The target is a thioester dehydrase family protein from Campylobacter geochelonis. Its site spans helices, strands and loops, with hydrophobic patches lying beside exposed backbone and charged side chains.

Target sequence: MKFSIDTLLPHSNDMIMIDEIVEISPEQITAKRLIKEGDVYVSDAKLAGFAMLELMAQTIGAYAGYYAKTNGAKPTLGFLIGSRKFDILKDGIEVGVCVHIKAVCSIQDESGFGVWDGEIYDQKQIYATAKLSVLSPNQETLERMKSE

The starting design, a 74-residue minibinder: EMTLKEAVREARRRGLPGAHQTGEKFPTREEARRVARQFRRIYREKTGDEIAKYFVVKRRDKDGEYYSIFLLFR

Computed backbone of the complex, before any changes:
Amino acid sequence: MKFSIDTLLPHSNDMIMIDEIVEISPEQITAKRLIKEGDVYVSDAKLAGFAMLELMAQTIGAYAGYYAKTNGAKPTLGFLIGSRKFDILKDGIEVGVCVHIKAVCSIQDESGFGVWDGEIYDQKQIYATAKLSVLSPNQETLERMKSE
Amino acid sequence: EMTLKEAVREARRRGLPGAHQTGEKFPTREEARRVARQFRRIYREKTGDEIAKYFVVKRRDKDGEYYSIFLLFR
């Protein structure tokens, strides 16, 4: 809400695929995105169905970045490491459509592992749903993972 | 050496429903590979399931070359 997305995510700007946070609370986040020509996963005027997970992953990453900044910490990474029950309900999202991406945290343990329920929709339809397994290691844990 | 374009093409060829590229920038392919292996172990430990596939992808930004992990999911 107060932060631009590029300050919440570690991605290069050309890889950022969400436009802004619409709503955020400790249990959930909703972001939105206007699908445009030139987006990395867009071809034939349509965002590919497999890329809908990327929208959900970045939305969860923005949640992590938002609360890290609120606590005076550097933005942390959320790594989508798995999904279950990923249902692609439409064969992509057309250029010009503005979708909402909602993610609700159902489990978060102290190791940094979390499970989220994700949904992408607009005014008329749902495009995809998933259960997402996300790992948000602290910096010390991340450094150990890089060396082991 | 895998590029992002090649990774996306491979995702489409395999017919896997989901893909995600990590935002973390790794300075070497070996670091990225080690982290991806840990993702696979943790996911198996927490869920009993397997990550379908990953690739280490070479990228470039204004600060130079870096590596990222491109993950494919069922």

The binder's first helix and first strand meet target Met15, Tyr41, Phe50 and Glu54, while its second helix lies across target Phe79, Ile81 and Met145. All structures and effects on binding described here come from computation, not experiment. Each trial mutates the template, meaning the best design so far.

Trial 1 changes alanine 19 to glutamate and glutamine 21 to arginine in the binder's first strand. Ala19 rests against target Phe50 and pairs with its backbone, while Gln21 makes a backbone hydrogen bond to target Glu54. The pair scores below the template. Both bonds are lost, Glu19 sits near target Glu54, and Arg21 turns to target Gly78 and Phe79. Crowding and charge repulsion may displace the strand, though neither mutation is isolated.

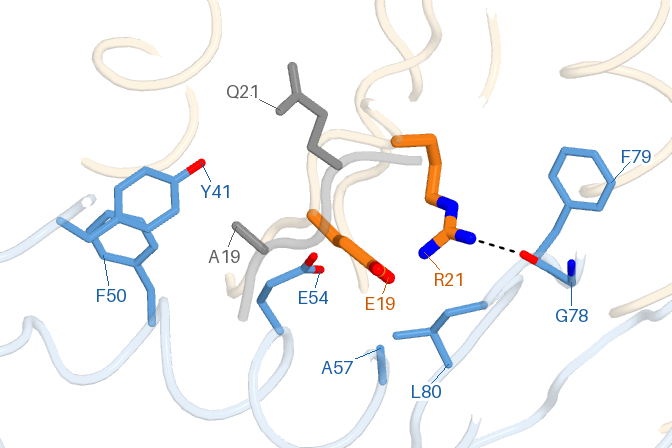
Alanine 19 to glutamate and glutamine 21 to arginine, with old side chains gray, new ones orange, and target residues including Phe50, Glu54 and Phe79 blue. Dashes in these pictures mark polar contacts in a single prediction; the text follows the consensus of the predictions, so the two can differ.

Trial 2 takes glutamine 21 to leucine, at the position whose backbone bonds to target Glu54. Computed binding goes up, and this becomes the template. Leu21 keeps that bond, adds a backbone bond to target His11 and packs against target Met15. A medium-sized hydrophobic side chain probably suits the methionine while leaving the strand in place.

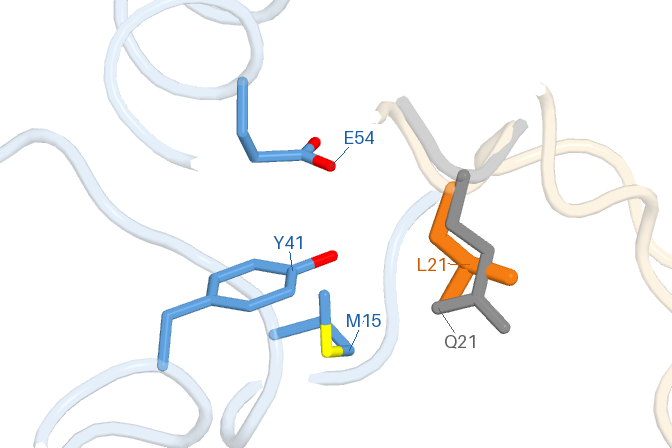
Glutamine 21 to leucine, with target Met15, Tyr41 and Glu54.

In the second helix, trial 3 changes glutamine 38 to asparagine and phenylalanine 39 to serine. Both original residues touch target Met145, and the ring also meets target Phe79 and Ile81. The pair is predicted to be neutral and is not kept. Ser39 only grazes that patch, while Asn38 bonds to the backbone of target Met145, possibly offsetting the lost packing.

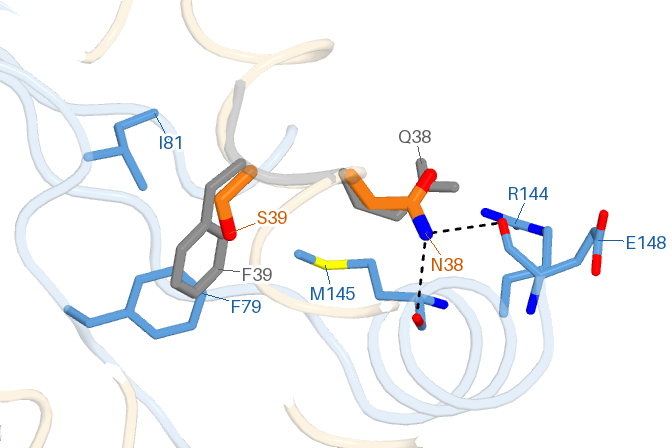
Glutamine 38 to asparagine and phenylalanine 39 to serine, with target Phe79, Ile81 and Met145.

Trial 4 combines alanine 19 to lysine with leucine 21 to tryptophan. In the template these residues hold the first strand against target Phe50, His11, Met15 and Glu54. The variant scores far below the template. Lys19 forms a salt bridge with target Glu54, but both positions lose their backbone bonds, and Trp21 lies over target Leu77 to Phe79. The new contacts apparently cannot make up for a dislodged strand.

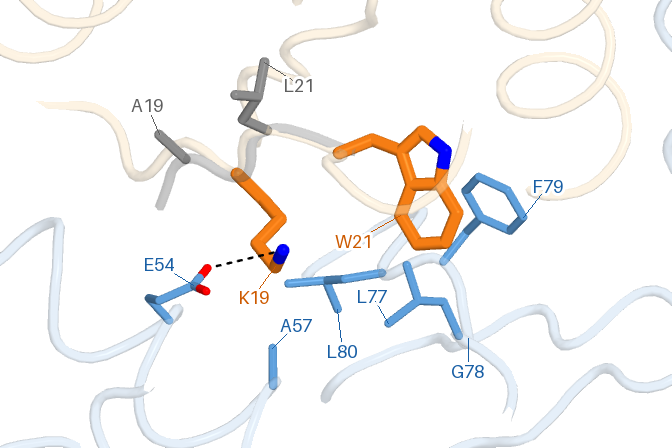
Alanine 19 to lysine and leucine 21 to tryptophan near target Glu54, Leu77 and Phe79, with the old binder laid onto the new pose.

Trial 5 pairs leucine 21 to tryptophan with glycine 23 to leucine. Leu21 contacts target Met15, and Gly23, in the following loop, skims target Pro10 and His11. The mutations are expected to reduce affinity. Trp21 stays on target Met15 but loses the backbone bond to target His11, while Leu23 reaches target Leu9, Met15 and Gln58. Added bulk or the loss of glycine's flexibility may strain this segment.

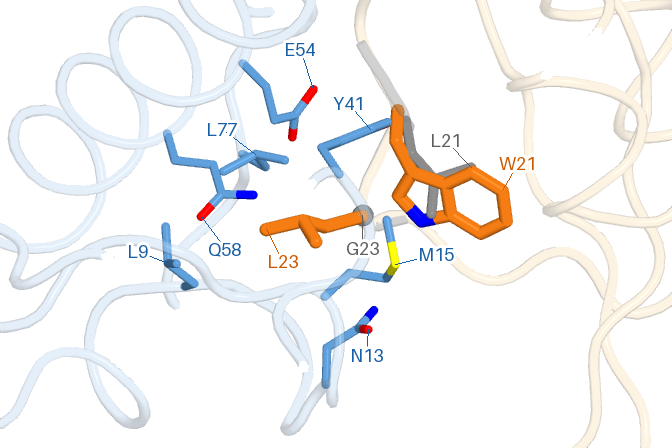
Leucine 21 to tryptophan and glycine 23 to leucine, with target Leu9, Met15 and Gln58.

Trial 6 changes glutamate 1 to aspartate at the binder's amino terminus, which has no lasting contact with the target. Computed binding is essentially unchanged, and the template stays. Asp1 likewise finds no steady partner, which probably explains the result.

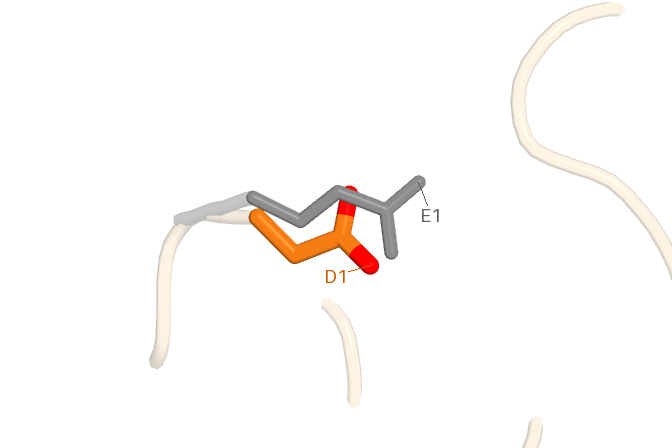
Glutamate 1 to aspartate, with no target residue near enough to draw.

Trial 7 makes two mutations in the second helix, phenylalanine 39 to tryptophan and threonine 47 to glutamine. Phe39 covers target Phe79, Ile81 and Met145, and the Thr47 backbone bonds to target Arg84. The variant scores level with the template and is set aside. Trp39 extends to target Leu135 and Pro137, while Gln47 trades its bond for contact with target Phe113. Binder Tyr43 also loses its bond to target Ser83, so gains and losses may cancel.

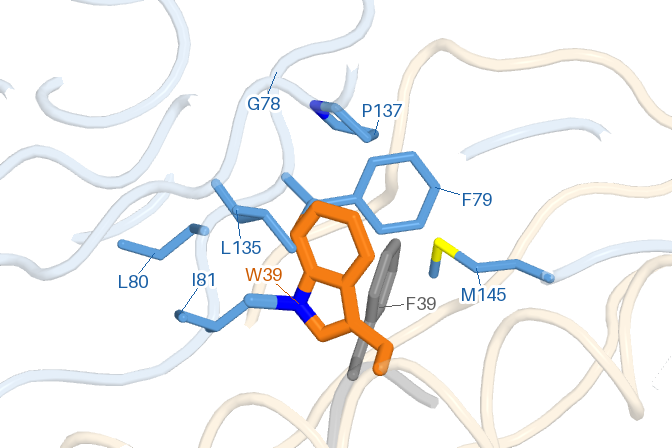
Phenylalanine 39 to tryptophan, with target Phe79, Ile81, Leu135, Pro137 and Met145.

In the first helix, trial 8 changes valine 8 to leucine where it leans on target Tyr41. The mutation is predicted to be neutral and is not adopted. Leu8 adds target Phe50, but binder Leu4 and Phe70 lose packing on target Val40 and Tyr41, respectively. Hydrophobic contact seems merely to be redistributed.

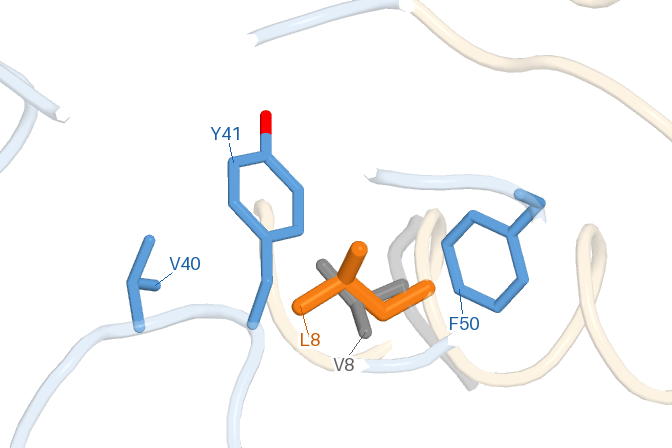
Valine 8 to leucine, with target Val40, Tyr41 and Phe50.

Trial 9 changes alanine 19 to lysine alone, where the binder pairs with the backbone of target Phe50. This is predicted to destabilize the complex severely. No reliable pose emerges, so new contacts cannot be assigned. Lysine is enough for a large predicted loss without the tryptophan of trial 4, perhaps because it cannot fit where a methyl group sat.

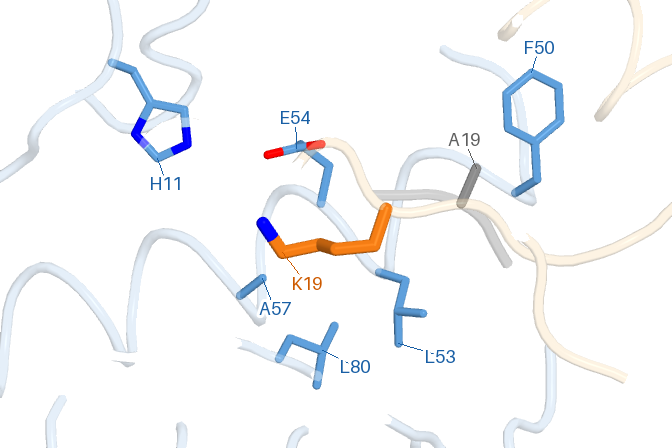
Alanine 19 to lysine, with the variant laid onto the earlier design's pose beside target Phe50, Leu53 and Glu54.

Trial 10 changes threonine 22 to glutamate, at a loop position that only brushes target His11. Computed binding goes down sharply. Glu22 settles against that histidine, but binder Ala19 loses its hold on target Phe50, and the bond from binder His20 to target Glu54 shifts from side chain to backbone. A negative charge may be unwelcome on a segment that binds around a glutamate.

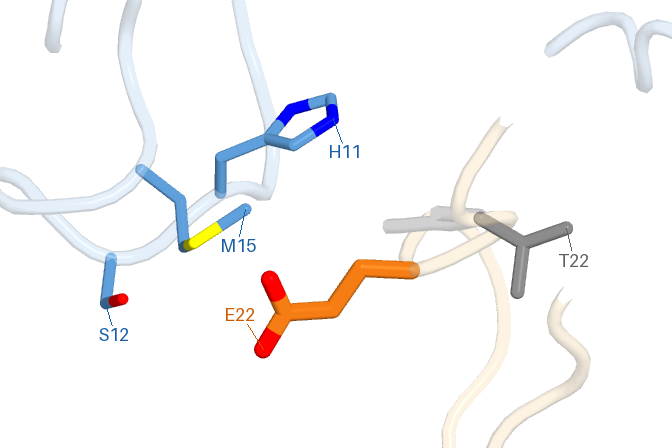
Threonine 22 to glutamate, with target His11, Ser12 and Met15.

Trial 11 takes threonine 22 to glutamine, starting from the same light contact with target His11. Expected affinity stays about the same, as does the template's place as best. Gln22 lies against target Phe79 and bonds to the backbone of target Leu80. Since glutamine and glutamate are similar in size, charge is the likelier problem in trial 10.

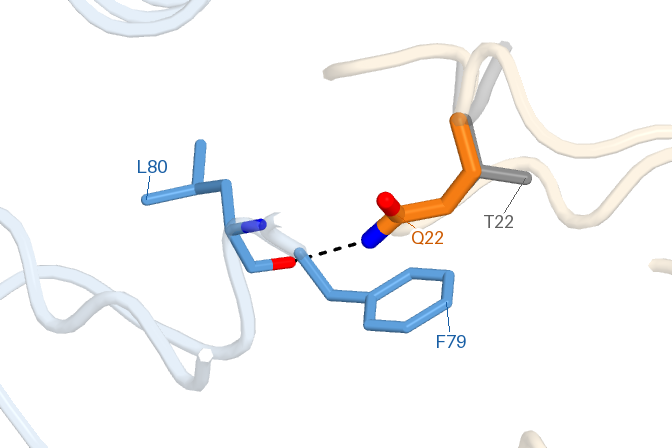
Threonine 22 to glutamine, with target Phe79 and Leu80.

In the third strand, trial 12 changes phenylalanine 73 to aspartate. The ring touches target Leu53 and the stretch from Leu80 to Ser83. The mutation is predicted to be beneficial and joins the template. Asp73 sits against target Gly82 and Ser83, bonding to both the backbone and side chain of the serine. This part of the target strand appears better served by a hydrogen bond acceptor than by a broad nonpolar ring.

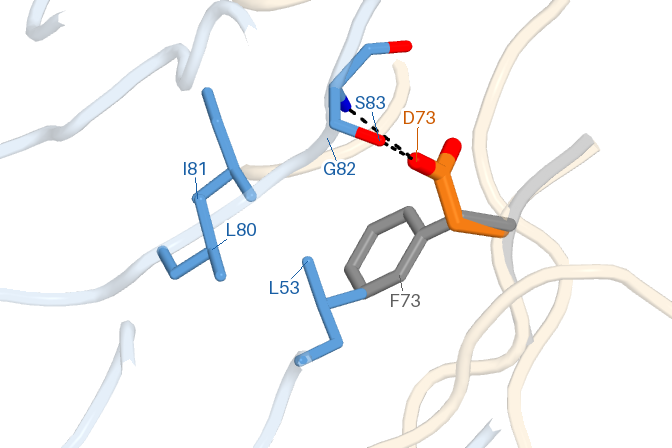
Phenylalanine 73 to aspartate, with target Leu53, Leu80, Gly82 and Ser83.

Trial 13 combines proline 17 to phenylalanine with tyrosine 43 to lysine. Pro17, in a loop, touches target Phe86. Tyr43, in the second helix, contacts target Ile81, Gly82 and Ser133 and bonds to the backbone of target Ser83. The pair is expected to enhance affinity, and both mutations carry forward. Phe17 makes only glancing contacts, and Lys43 keeps all the tyrosine's partners except the isoleucine. Binder Ala19 and His20 gain hydrogen bonds to target Glu54, so the first strand may be better seated, but neither mutation can be credited alone.

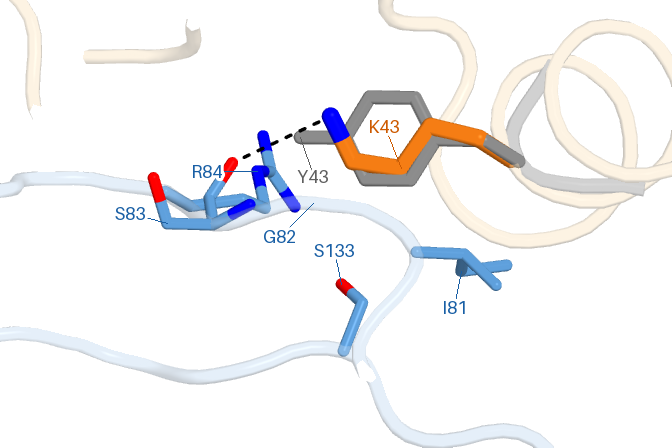
Tyrosine 43 to lysine, with target Ile81, Gly82, Ser83 and Ser133.

Trial 14 changes arginine 34 to glutamate in the second helix. The arginine runs along target Lys146 to Glu148 and bonds to the lysine's backbone. The variant scores about even with the template and is not retained. Glu34 touches only target Glu148, suggesting that the arginine's contacts at the end of the target chain contribute little.

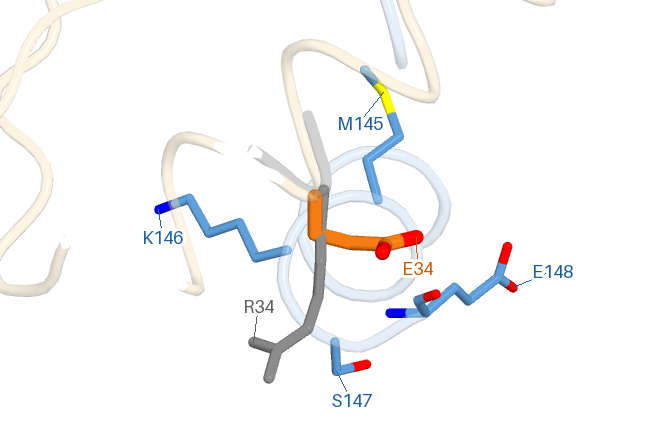
Arginine 34 to glutamate, with target Lys146, Ser147 and Glu148.

Trial 15 changes phenylalanine 70 to tyrosine, at a third-strand position in faint contact with target Tyr41. It is predicted to be strongly deleterious. Tyr70 makes the same faint contact, while hydrogen bonds from binder Arg12 to target Ser43 and from binder Gly23 to target His11 disappear. The contacts do not explain a loss this large.

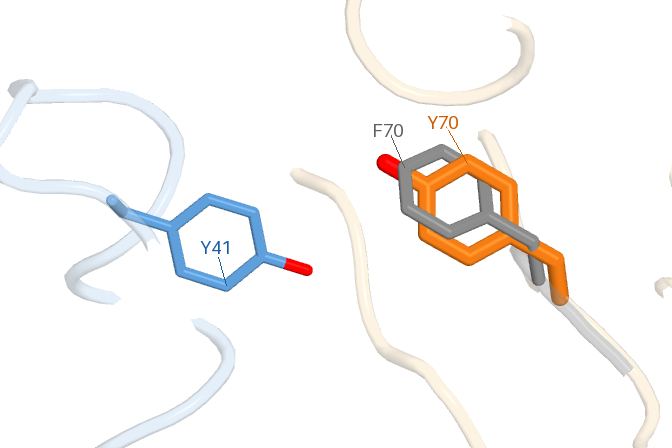
Phenylalanine 70 to tyrosine, with target Tyr41.

Trial 16 changes alanine 19 to phenylalanine. The alanine now pairs with the backbones of both target Phe50 and Glu54. Computed binding falls steeply. Phe19 keeps both bonds and adds contact with target Tyr41 and Ala51, but binder Leu21 leaves target Met15, and binder Lys43 leaves target Ser83 and Ser133. Making room for the ring probably shifts the binder off its other contacts.

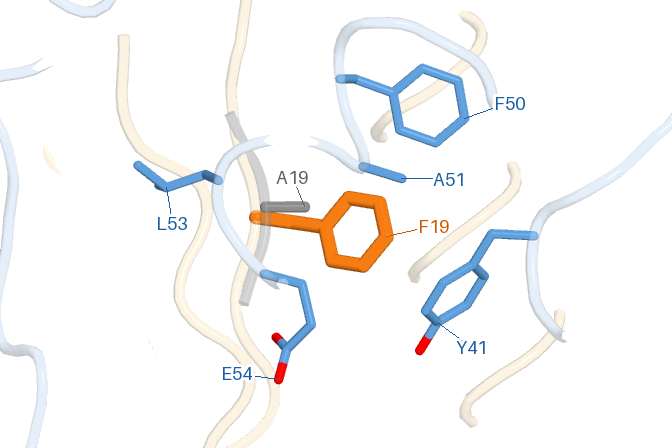
Alanine 19 to phenylalanine, with target Tyr41, Phe50, Ala51 and Glu54.

Trial 17 changes phenylalanine 39 to tyrosine over target Phe79, Ile81 and Met145. The variant scores below the template. Tyr39 retains these contacts and adds target Leu135, while binder Glu24 loses its salt bridge to target Lys146 and binder Arg59 leaves target Met15. A hydroxyl reaching into this nonpolar patch may be costly, although the contacts do not settle the cause.

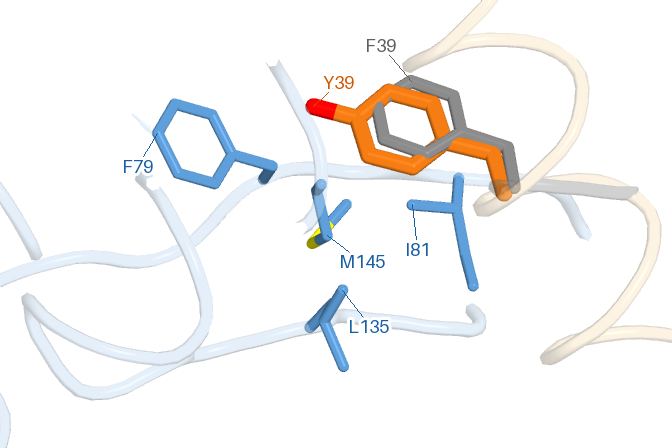
Phenylalanine 39 to tyrosine, with target Phe79, Ile81, Leu135 and Met145.

Trial 18 takes alanine 19 to glutamine, again at the backbone pairing with target Phe50 and Glu54. The mutation is expected to reduce affinity greatly. Gln19 still touches target Phe50 but loses both backbone bonds. With charged, aromatic and neutral polar replacements all scoring poorly, size is the most plausible shared cause.

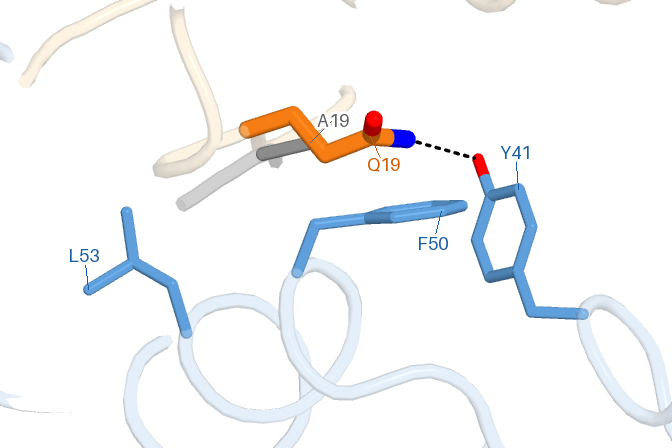
Alanine 19 to glutamine, with target Tyr41, Phe50 and Leu53.

Trial 19 changes lysine 46 to glutamine in the second helix. The lysine forms a salt bridge with target Asp109, bonds to target Ser111 and rests on target Phe113. The mutation is predicted to be neutral and is not kept. Gln46 retains only the phenylalanine contact, so the polar pairings probably add little, perhaps because water competes for them.

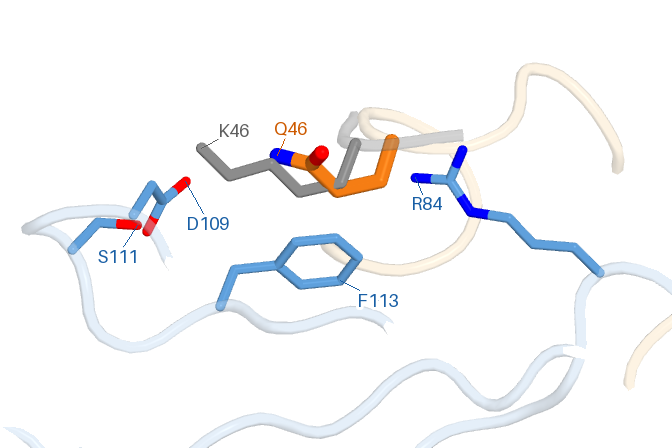
Lysine 46 to glutamine, with target Asp109, Ser111 and Phe113.

The best design is the template from trial 13, which scores far above the start and has a confidently predicted interface. It carries proline 17 to phenylalanine, glutamine 21 to leucine, tyrosine 43 to lysine and phenylalanine 73 to aspartate.

Final sequence: EMTLKEAVREARRRGLFGAHLTGEKFPTREEARRVARQFRRIKREKTGDEIAKYFVVKRRDKDGEYYSIFLLDR

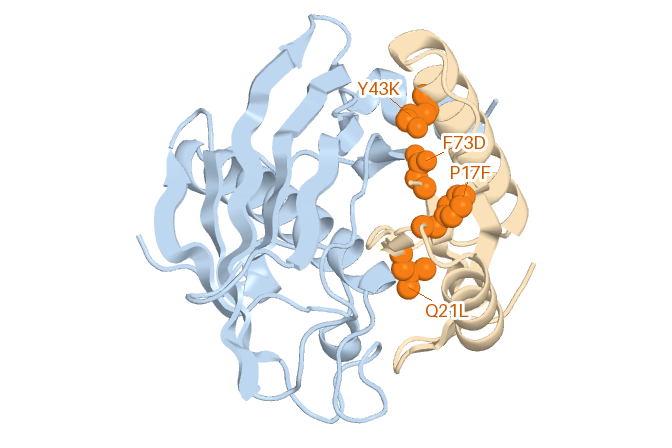
The whole final complex, with the target pale blue, the binder pale orange and side chains that differ from the start as orange spheres.

The predictions favor a binder whose first strand lies close enough to bond through its backbone to target Phe50 and Glu54. That calls for a small residue, alanine, at binder position 19 and a moderate hydrophobic one, leucine, at 21 against target Met15, with binder His20 bonding to target Glu54 between them. They also favor a short hydrogen bond acceptor, aspartate, at binder position 73 facing target Ser83. Binder Phe17 and Lys43 are supported only as a pair.

The second helix covers target Phe79, Ile81 and Met145, where phenylalanine serves at binder position 39, though serine and tryptophan are each tolerated alongside a second mutation. The charges at binder positions 34 and 46 appear dispensable. The predictions disfavor larger residues at binder position 19, glutamate at 22, combined bulk at 21 and 23, and tyrosine at 39 or 70. Against this target, they generally favor preserving the fit of the first strand over adding side-chain contacts that disturb it.